Mutating a nanobody against a bacterial substrate binding protein

The target is the substrate binding protein of a bacterial tripartite tricarboxylate transporter, or possibly one domain of it.

Target sequence: GWTALAKARPDGYTIGATSQPSMVLVKALRGNVPFELGDFKYICNFQIDPLIWAVNKGSKFKSAADVVDFAKKNPGKLNVAGDGPQSNVQLQHLINEKTLAMKSNFVPYSGSGPALTALMGDQVDIALTTMSAAASHVESGRIVPLVMFYDEKIEGADVRSSKEVFGKAIPSAGTAMRGVAAPKNVDPKVAAALEKAFEEVTKNPEFKKQAKSLGLIIKFIGSKESQKLVEESNAIVEEYKSLF

Starting nanobody: QVQLQESGGGLVQAGGSLRLSCAASGRTFGILAMGWFRKAPGKEREFVAAIMSKVDDPYYADSVKGRFAFSRDNAKNTVYLQMNSLKPEDTAVYYCVAVASTSFNLRDPESYNYWGQGTQVTVSS

Modelled complex:
């Protein structure tokens, strides 16, 4: 994957998929990773997948404010399902706890599926999960989204953002982003052409329709901003590193 | 859900020319590159040429550079390979190929999601 991309010739023949903040987390938290974040030219991101707090239908928590109030009054007693350890979900969980000044119990599962199963089986109080993983269960009414941890407006998203609910910005570094990169020294003209090609694909109505049916959010983020987001993600991950 | 149809193959004398065409149909919106591979008897599939969406300059294998010219007609979802100064070693089945993945190496046949049925090119000495 990323190691092979880092070592590939920068001749315009090779590109690779990226996943953020996963690349940053892997580099920061795992030993002997043979790539550097600077080994890549980040061409774009084209898909985002924000995290939400979700509750089982019939939960005593009717709002995100209820969740925060409970966690503050009962430190360590709120059980929050997440996916695997050292993940974007755990990162966002730690950010949420610090920013909202609350303490809870993070319960990692082997992925979003098991975490949501645990939520629907009342084994945990809430889940912190991606919008895409929750989409079918939200549509069916089995689970209810309380808040989305992403500040920008997302067309078609019915759940309120954390900024709307809490009146302050919460870093959204746990938001999953899919994109593409090339080796760092790729010809800038090739990089620009690739950026334009992916922008055109993301504007295609059939592409957007397919993504929507899977609960995926198409958002094109060009090369300069994608590079900045990697740098910002790295800074935040370093800030929270000791809490993992 | 992408179908690729080659045409234009045939028998030609060494030094001659052929023009291959490949029409793409179906759900073509996600195609990021189109190109040509060839398979000669007893040899592995070999990269010939490719062009990325929105890039004007094609990529060529060293063995065909200067002799083959790749072009495209975006309105018709069709690519062309003009093959000049043909040599007996150019004899092969030529496959039109397309990439619809966000991770690829244009030289790697495993990167290509879609393959045509192939068209035979035979260059007699």
């Amino acid at each position: 994957g990323w190691t092979a991309l880092a070592k590939a010739r920068p001749d315009g023949y090779t590109i690779g998929a990226t996943s953020q903040p996963s690349m940053v987390l892997v580099k920061a938290l795992r030993g002997n990773v043979p790539f550097e974040l600077g080994d890549f030219k980040y061409i774009c991101n084209f898909q985002i997948d924000p995290l939400i707090w979700a509750v089982n239908k019939g939960s005593k928590f009717k709002s995100a404010a209820d969740v925060v109030d409970f966690a503050k009054k009962n430190p360590g007693k709120l059980n929050v399902a997440g996916d695997g350890p050292q993940s974007n979900v755990q990162l966002q969980h730690l950010i949420n706890e610090k920013t909202l000044a609350m303490k809870s119990n993070f319960v990692p599962y082997s992925g979003s599926g098991p975490a949501l199963t645990a939520l629907m089986g009342d084994q945990v109080d809430i889940a912190l999960t991606t919008m895409s993983a929750a989409a079918s269960h939200v549509e069916s009414g089995r689970i209810v989204p309380l808040v989305m941890f992403y500040d920008e407006k997302i067309e078609g998203a019915d759940v309120r953002s954390s900024k709307e609910v809490f009146g302050k910005a919460i870093p959204s570094a746990g938001t999953a982003m899919r994109g593409v990169a090339a080796p760092k020294n790729v010809d800038p003209k090739v990089a620009a052409a690739l950026e334009k090609a992916f922008e055109e694909v993301t504007k295609n109505p059939e592409f957007k329709k397919q993504a929507k049916s899977l609960g995926l959010i198409i958002k094109f983020i060009g090369s300069k901003e994608s590079q900045k987001l990697v740098e910002e993600s790295n800074a935040i991950v370093e800030e929270y590193k000791s809490l993992f | 859900q992408v179908q690729l149809q080659e045409s234009g193959g045939g028998l030609v004398q060494a030094g001659g020319s052929l023009r291959l065409s490949c029409a793409a149909s179906g759900r073509t919106f996600g195609i990021l590159a189109m190109g040509w591979f060839r398979k000669a008897p007893g040899k592995e599939r070999e990269f010939v040429a490719a062009i990325m969406s929105k890039v004007d300059d094609p990529y060529y294998a060293d063995s065909v550079k200067g002799r083959f010219a790749f072009s495209r007609d975006n309105a018709k979802n069709t690519v062309y390979l003009q093959m000049n100064s043909l040599k007996p070693e150019d004899t092969a089945v030529y496959y039109c190929v397309a990439v619809a993945s966000t991770s690829f190496n244009l030289r790697d046949p495993e990167s290509y999601n879609y393959w045509g049925q192939g068209t035979q090119v035979t260059v007699s000495s």

The structures here are predicted, and every effect on binding is a computed judgment of the interface, not a measurement. Residues are numbered sequentially along each chain, not by antibody convention.

The nanobody lays CDR3 alongside a loop and strand of the target, where its T102, F104 and L106 form backbone hydrogen bonds with target A17, I15 and Y13. Binder F47, Y59, L106 and R107 gather around that Y13. CDR1 and CDR2 rest on the neighbouring helices, with salt bridges from binder R27 to target E206 and from binder K54 to target E200. Each mutant is made from the best design so far, the template, and compared with it.

1. G30L scores above the starting design and becomes the template. The CDR1 glycine has no steady contact, whereas leucine grazes target F207, and binder R27 gains a hydrogen bond to target Q210. A little extra hydrophobic contact may help, as may a less flexible loop.

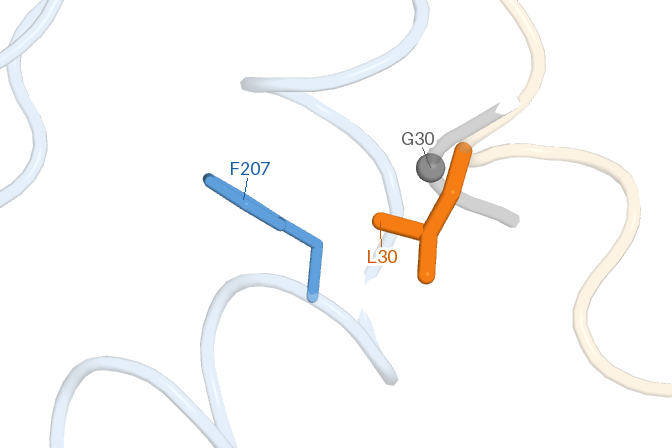
G30L beside target F207, with the old side chain in gray, the new one in orange and the target in blue. Only one of the repeated predictions is pictured each time, with dashes for its possible hydrogen bonds; the text counts only contacts that most of the models share.

2. D56P leaves predicted binding essentially unchanged, so the template stays. Neither residue at this CDR2 position holds a contact with the target. Binder M52 picks up target Y13, to no evident benefit.

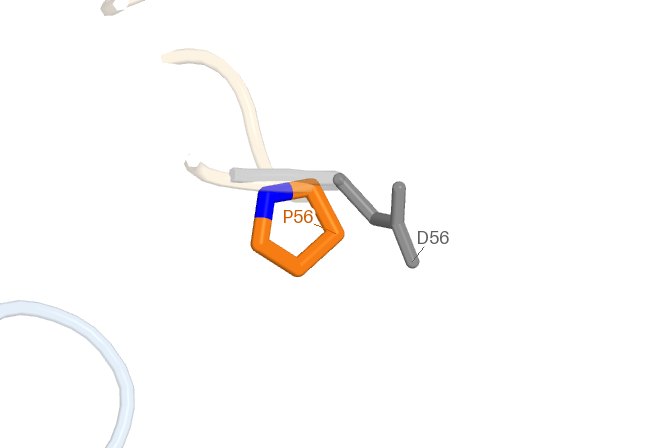
D56P, with no target residue near enough to draw.

3. S53R is expected to be a stronger binder and is carried forward. Serine only brushes target A193 and A197. Arginine lies against A197 and reaches target E200 to form a salt bridge, so both its length and its charge seem to suit this helix.

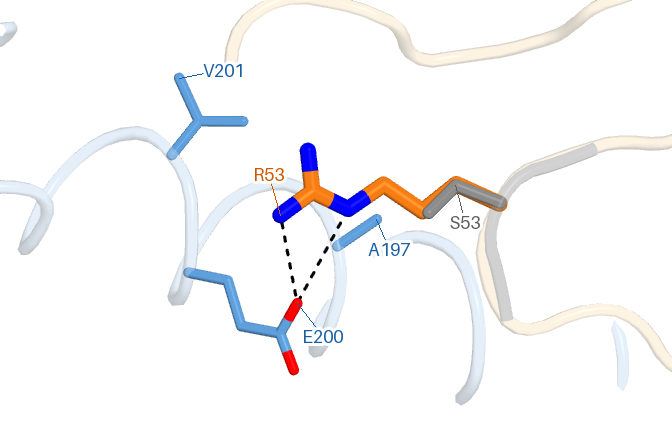
S53R with target A197, E200 and V201.

4. S103D scores far below the template. Both residues sit against target G16, and binder Y59 loses its hydrogen bond to the backbone of target G12. A likely problem is that aspartate brings an unpartnered charge into the tight space where CDR3 meets the target strand.

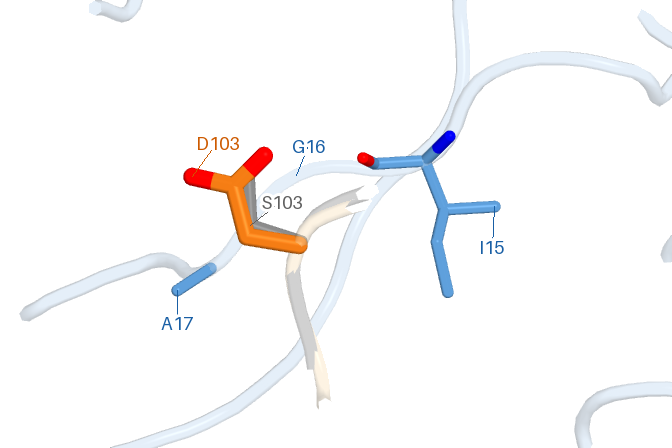
S103D with target I15, G16 and A17.

5. With R53I, predicted binding is sharply reduced. Isoleucine makes only glancing contact with target A193 and A197, and the salt bridge to target E200 disappears, as does binder Y59's hydrogen bond. This supports the idea that position 53 benefits from a long, positive side chain, and arginine stays.

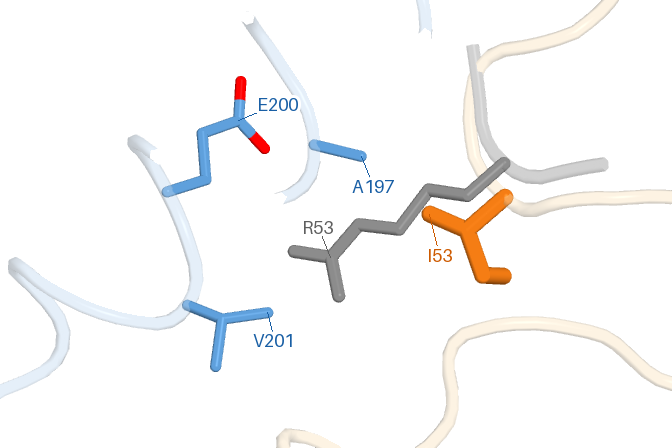
R53I with target A197, E200 and V201.

6. Y59K is expected to be a weaker binder and is dropped. Tyrosine covers target G12 and Y13 and hydrogen bonds to the G12 backbone, while lysine keeps only the Y13 contact. A few contacts shift elsewhere, but the simplest reading is that a flat ring fits this loop better than a flexible, charged chain.

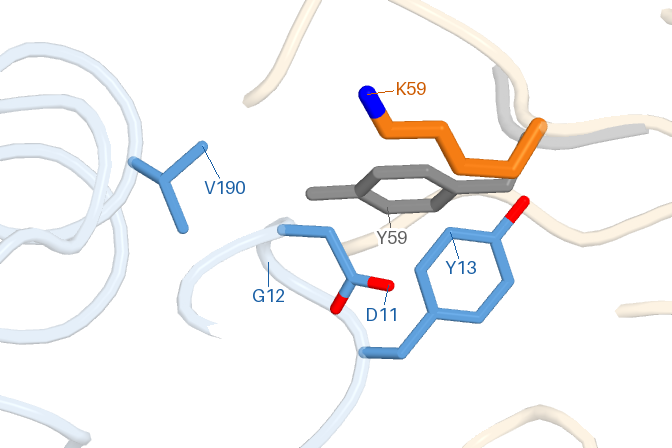
Y59K with target D11, G12, Y13 and V190.

7. L32F/N105V scores far below the template. Before the change, binder L32 rests on target F198 and binder N105 hydrogen bonds to target T14. The mutant cannot be placed reliably on the target, so its contacts are unknown. Crowding at 32 and a lost polar contact at 105 are both plausible, and the pair cannot separate them.

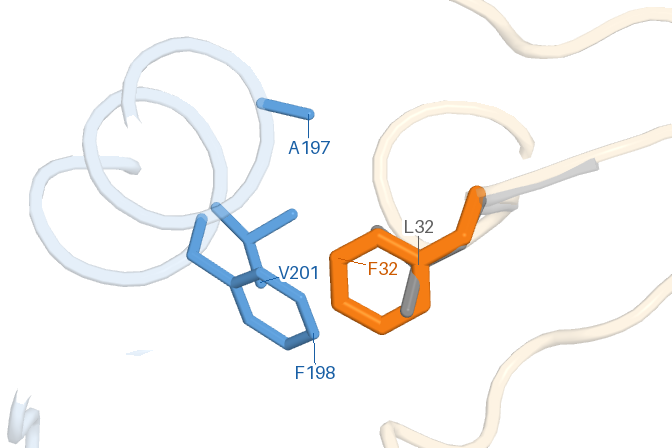
L32F laid onto the template's pose, with target A197, F198 and V201.

8. L32D greatly reduces predicted binding. Again there is no trustworthy pose, but here a single mutation is responsible. Leucine faces a nonpolar patch around target F198, where burying a charge would probably be costly.

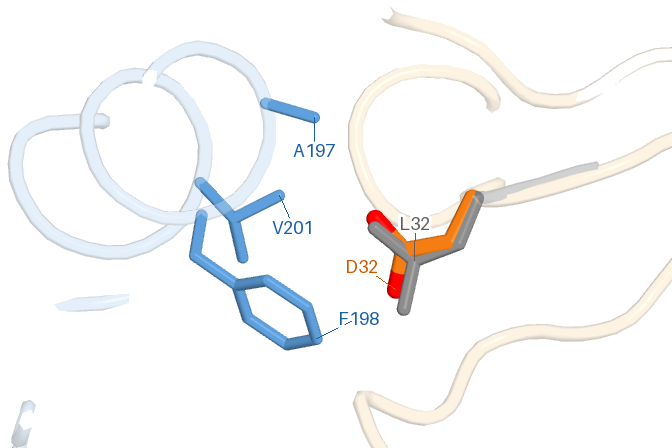
L32D laid onto the template's pose, with target A197, F198 and V201.

9. F29L/R107I is expected to be a much weaker binder. Binder F29 spans target N204, E206 and F207, of which leucine reaches only N204. At binder position 107, isoleucine still touches target Y13 and removes a positive charge near target R9, but gives up the salt bridge to target D11. Binder L30 gains a contact while F47, K54 and Y59 lose some. Either mutation, or both, could be to blame.

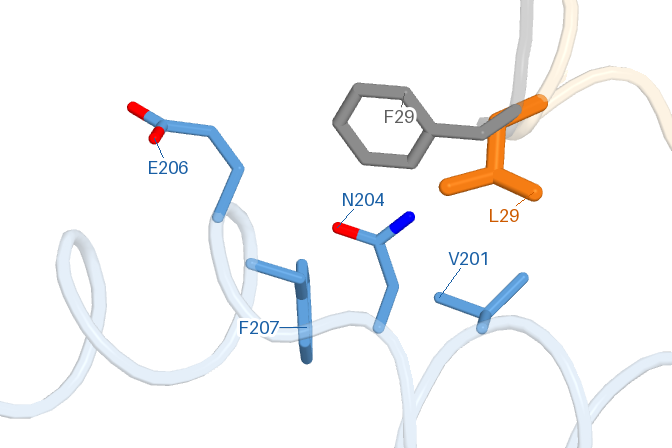
F29L with target V201, N204, E206 and F207.

10. K54L scores about level with the template and is not kept. Lysine lies along target A193, A197 and E200, forming a salt bridge with the last, while leucine settles on target A193, K196 and A197. This bridge looks dispensable, perhaps because binder R53 already pairs with the same glutamate.

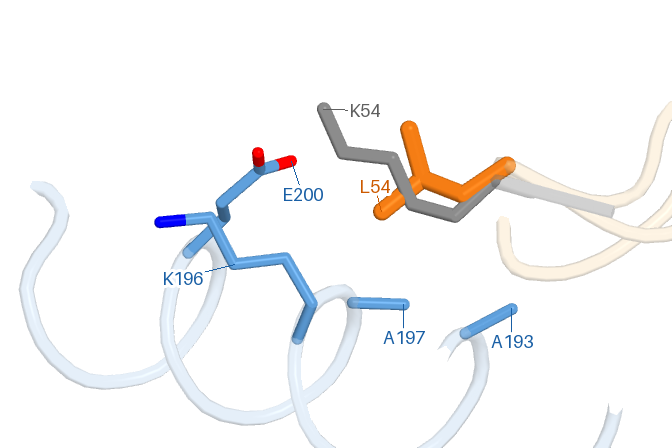
K54L with target A193, K196, A197 and E200.

11. V55W makes no clear difference to predicted binding, and valine stays. Valine just reaches target A193, whereas tryptophan spreads over target K189, V190 and A193. Binder Y59 loses its hydrogen bond. The contacts do not clearly explain why the broader coverage earns nothing.

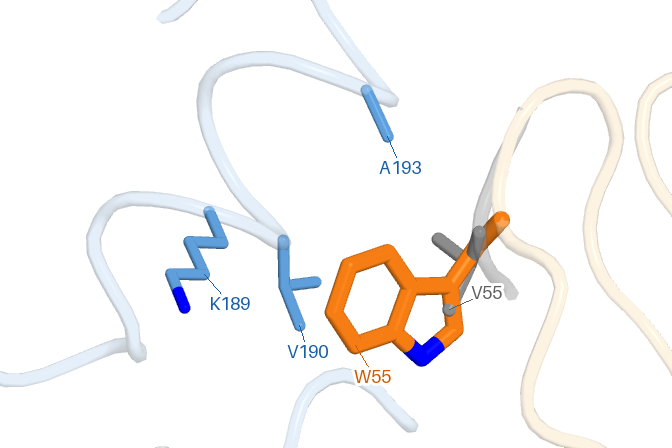
V55W with target K189, V190 and A193.

12. T102E scores below the template. Threonine nestles against target F46 and V180 while its backbone bonds to target A17. Glutamate touches target A17, F46 and F198 and forms a salt bridge with target R178, but the backbone bond is gone, along with binder Y59's hydrogen bond. The new charge pair apparently cannot make up for disturbed strand pairing in a largely nonpolar spot.

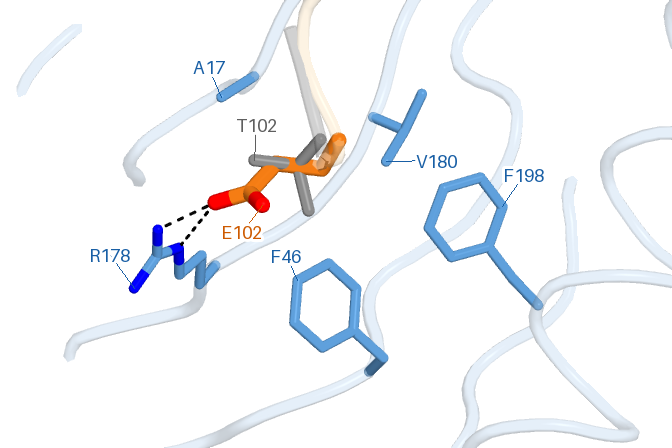
T102E with target A17, F46, R178, V180 and F198.

13. With D56P/F104W, predicted binding is improved, and both mutations join the template. P56 makes no steady contact. W104 keeps phenylalanine's backbone bond and packing with target I15 and extends to target L194 and F198. Elsewhere in the binder, L32 and V55 add packing and Y60 gains a backbone hydrogen bond to target Y13, while Y59 and N105 lose their hydrogen bonds. Better filling of a hydrophobic pocket is a plausible reason, since D56P was neutral earlier, but F104W is not tested alone, so the credit stays with the pair.

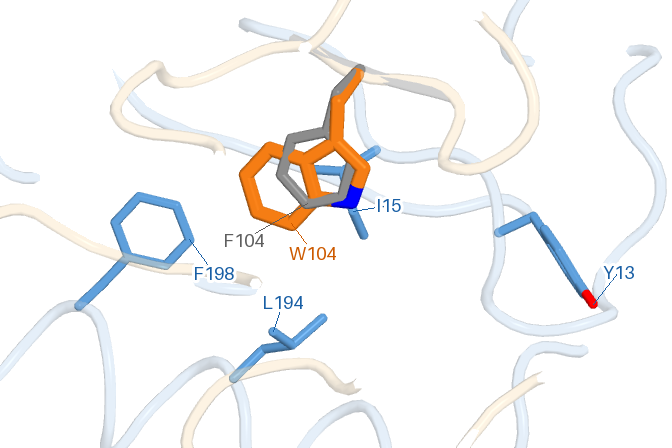
F104W with target Y13, I15, L194 and F198.

14. L106S is expected to be a weaker binder, so leucine stays. Serine keeps the backbone bond and contact with target Y13 and even adds a hydrogen bond to its backbone. Other contacts come and go, with binder F47 parting from Y13. The extra polar bond probably does not replace leucine's hydrophobic bulk beside that ring.

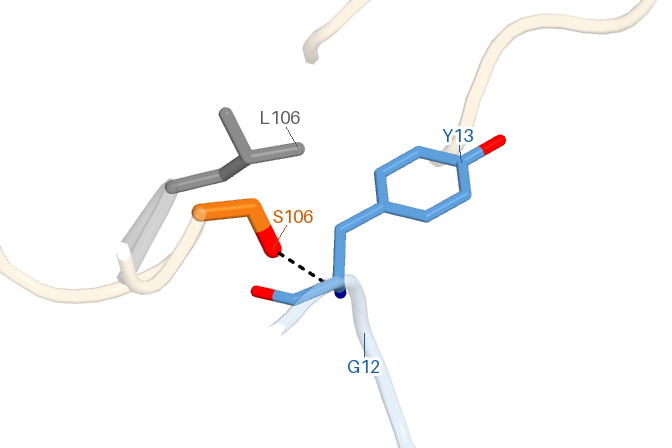
L106S with target G12 and Y13.

The best design is G30L/S53R/D56P/F104W. It scores far above the starting nanobody, and its interface is predicted with confidence.

Final sequence: QVQLQESGGGLVQAGGSLRLSCAASGRTFLILAMGWFRKAPGKEREFVAAIMRKVPDPYYADSVKGRFAFSRDNAKNTVYLQMNSLKPEDTAVYYCVAVASTSWNLRDPESYNYWGQGTQVTVSS

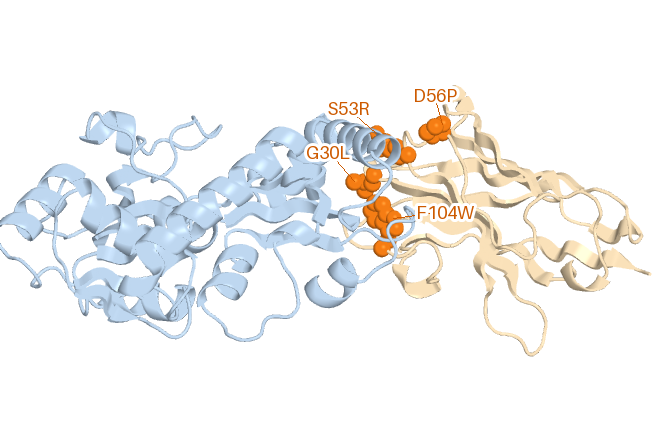
The final complex, with the target in pale blue, the binder in pale orange and the side chains that differ from the start as orange spheres.

The predictions favor a binder whose CDR3 backbone pairs with target Y13, I15 and A17. Along that stretch they prefer small, uncharged residues at binder positions 102 and 103 and hydrophobic leucine at 106. The best design also has tryptophan at 104, introduced together with P56, reaching from target I15 to the helix. An aromatic ring at binder position 59 suits the target's Y13 loop, though its hydrogen bond appears optional, since the best design lacks it.

On the helices, the predictions favor leucines at binder positions 30 and 32, by target F207 and F198, and arginine at 53 to meet target E200. Binder F29 and R107 are safest left in place, although they are only tested together, while positions 54 to 56 tolerate the changes tried. The main things to avoid are acidic side chains at binder positions 32, 102 and 103, and giving up snug nonpolar contact for an extra polar bond.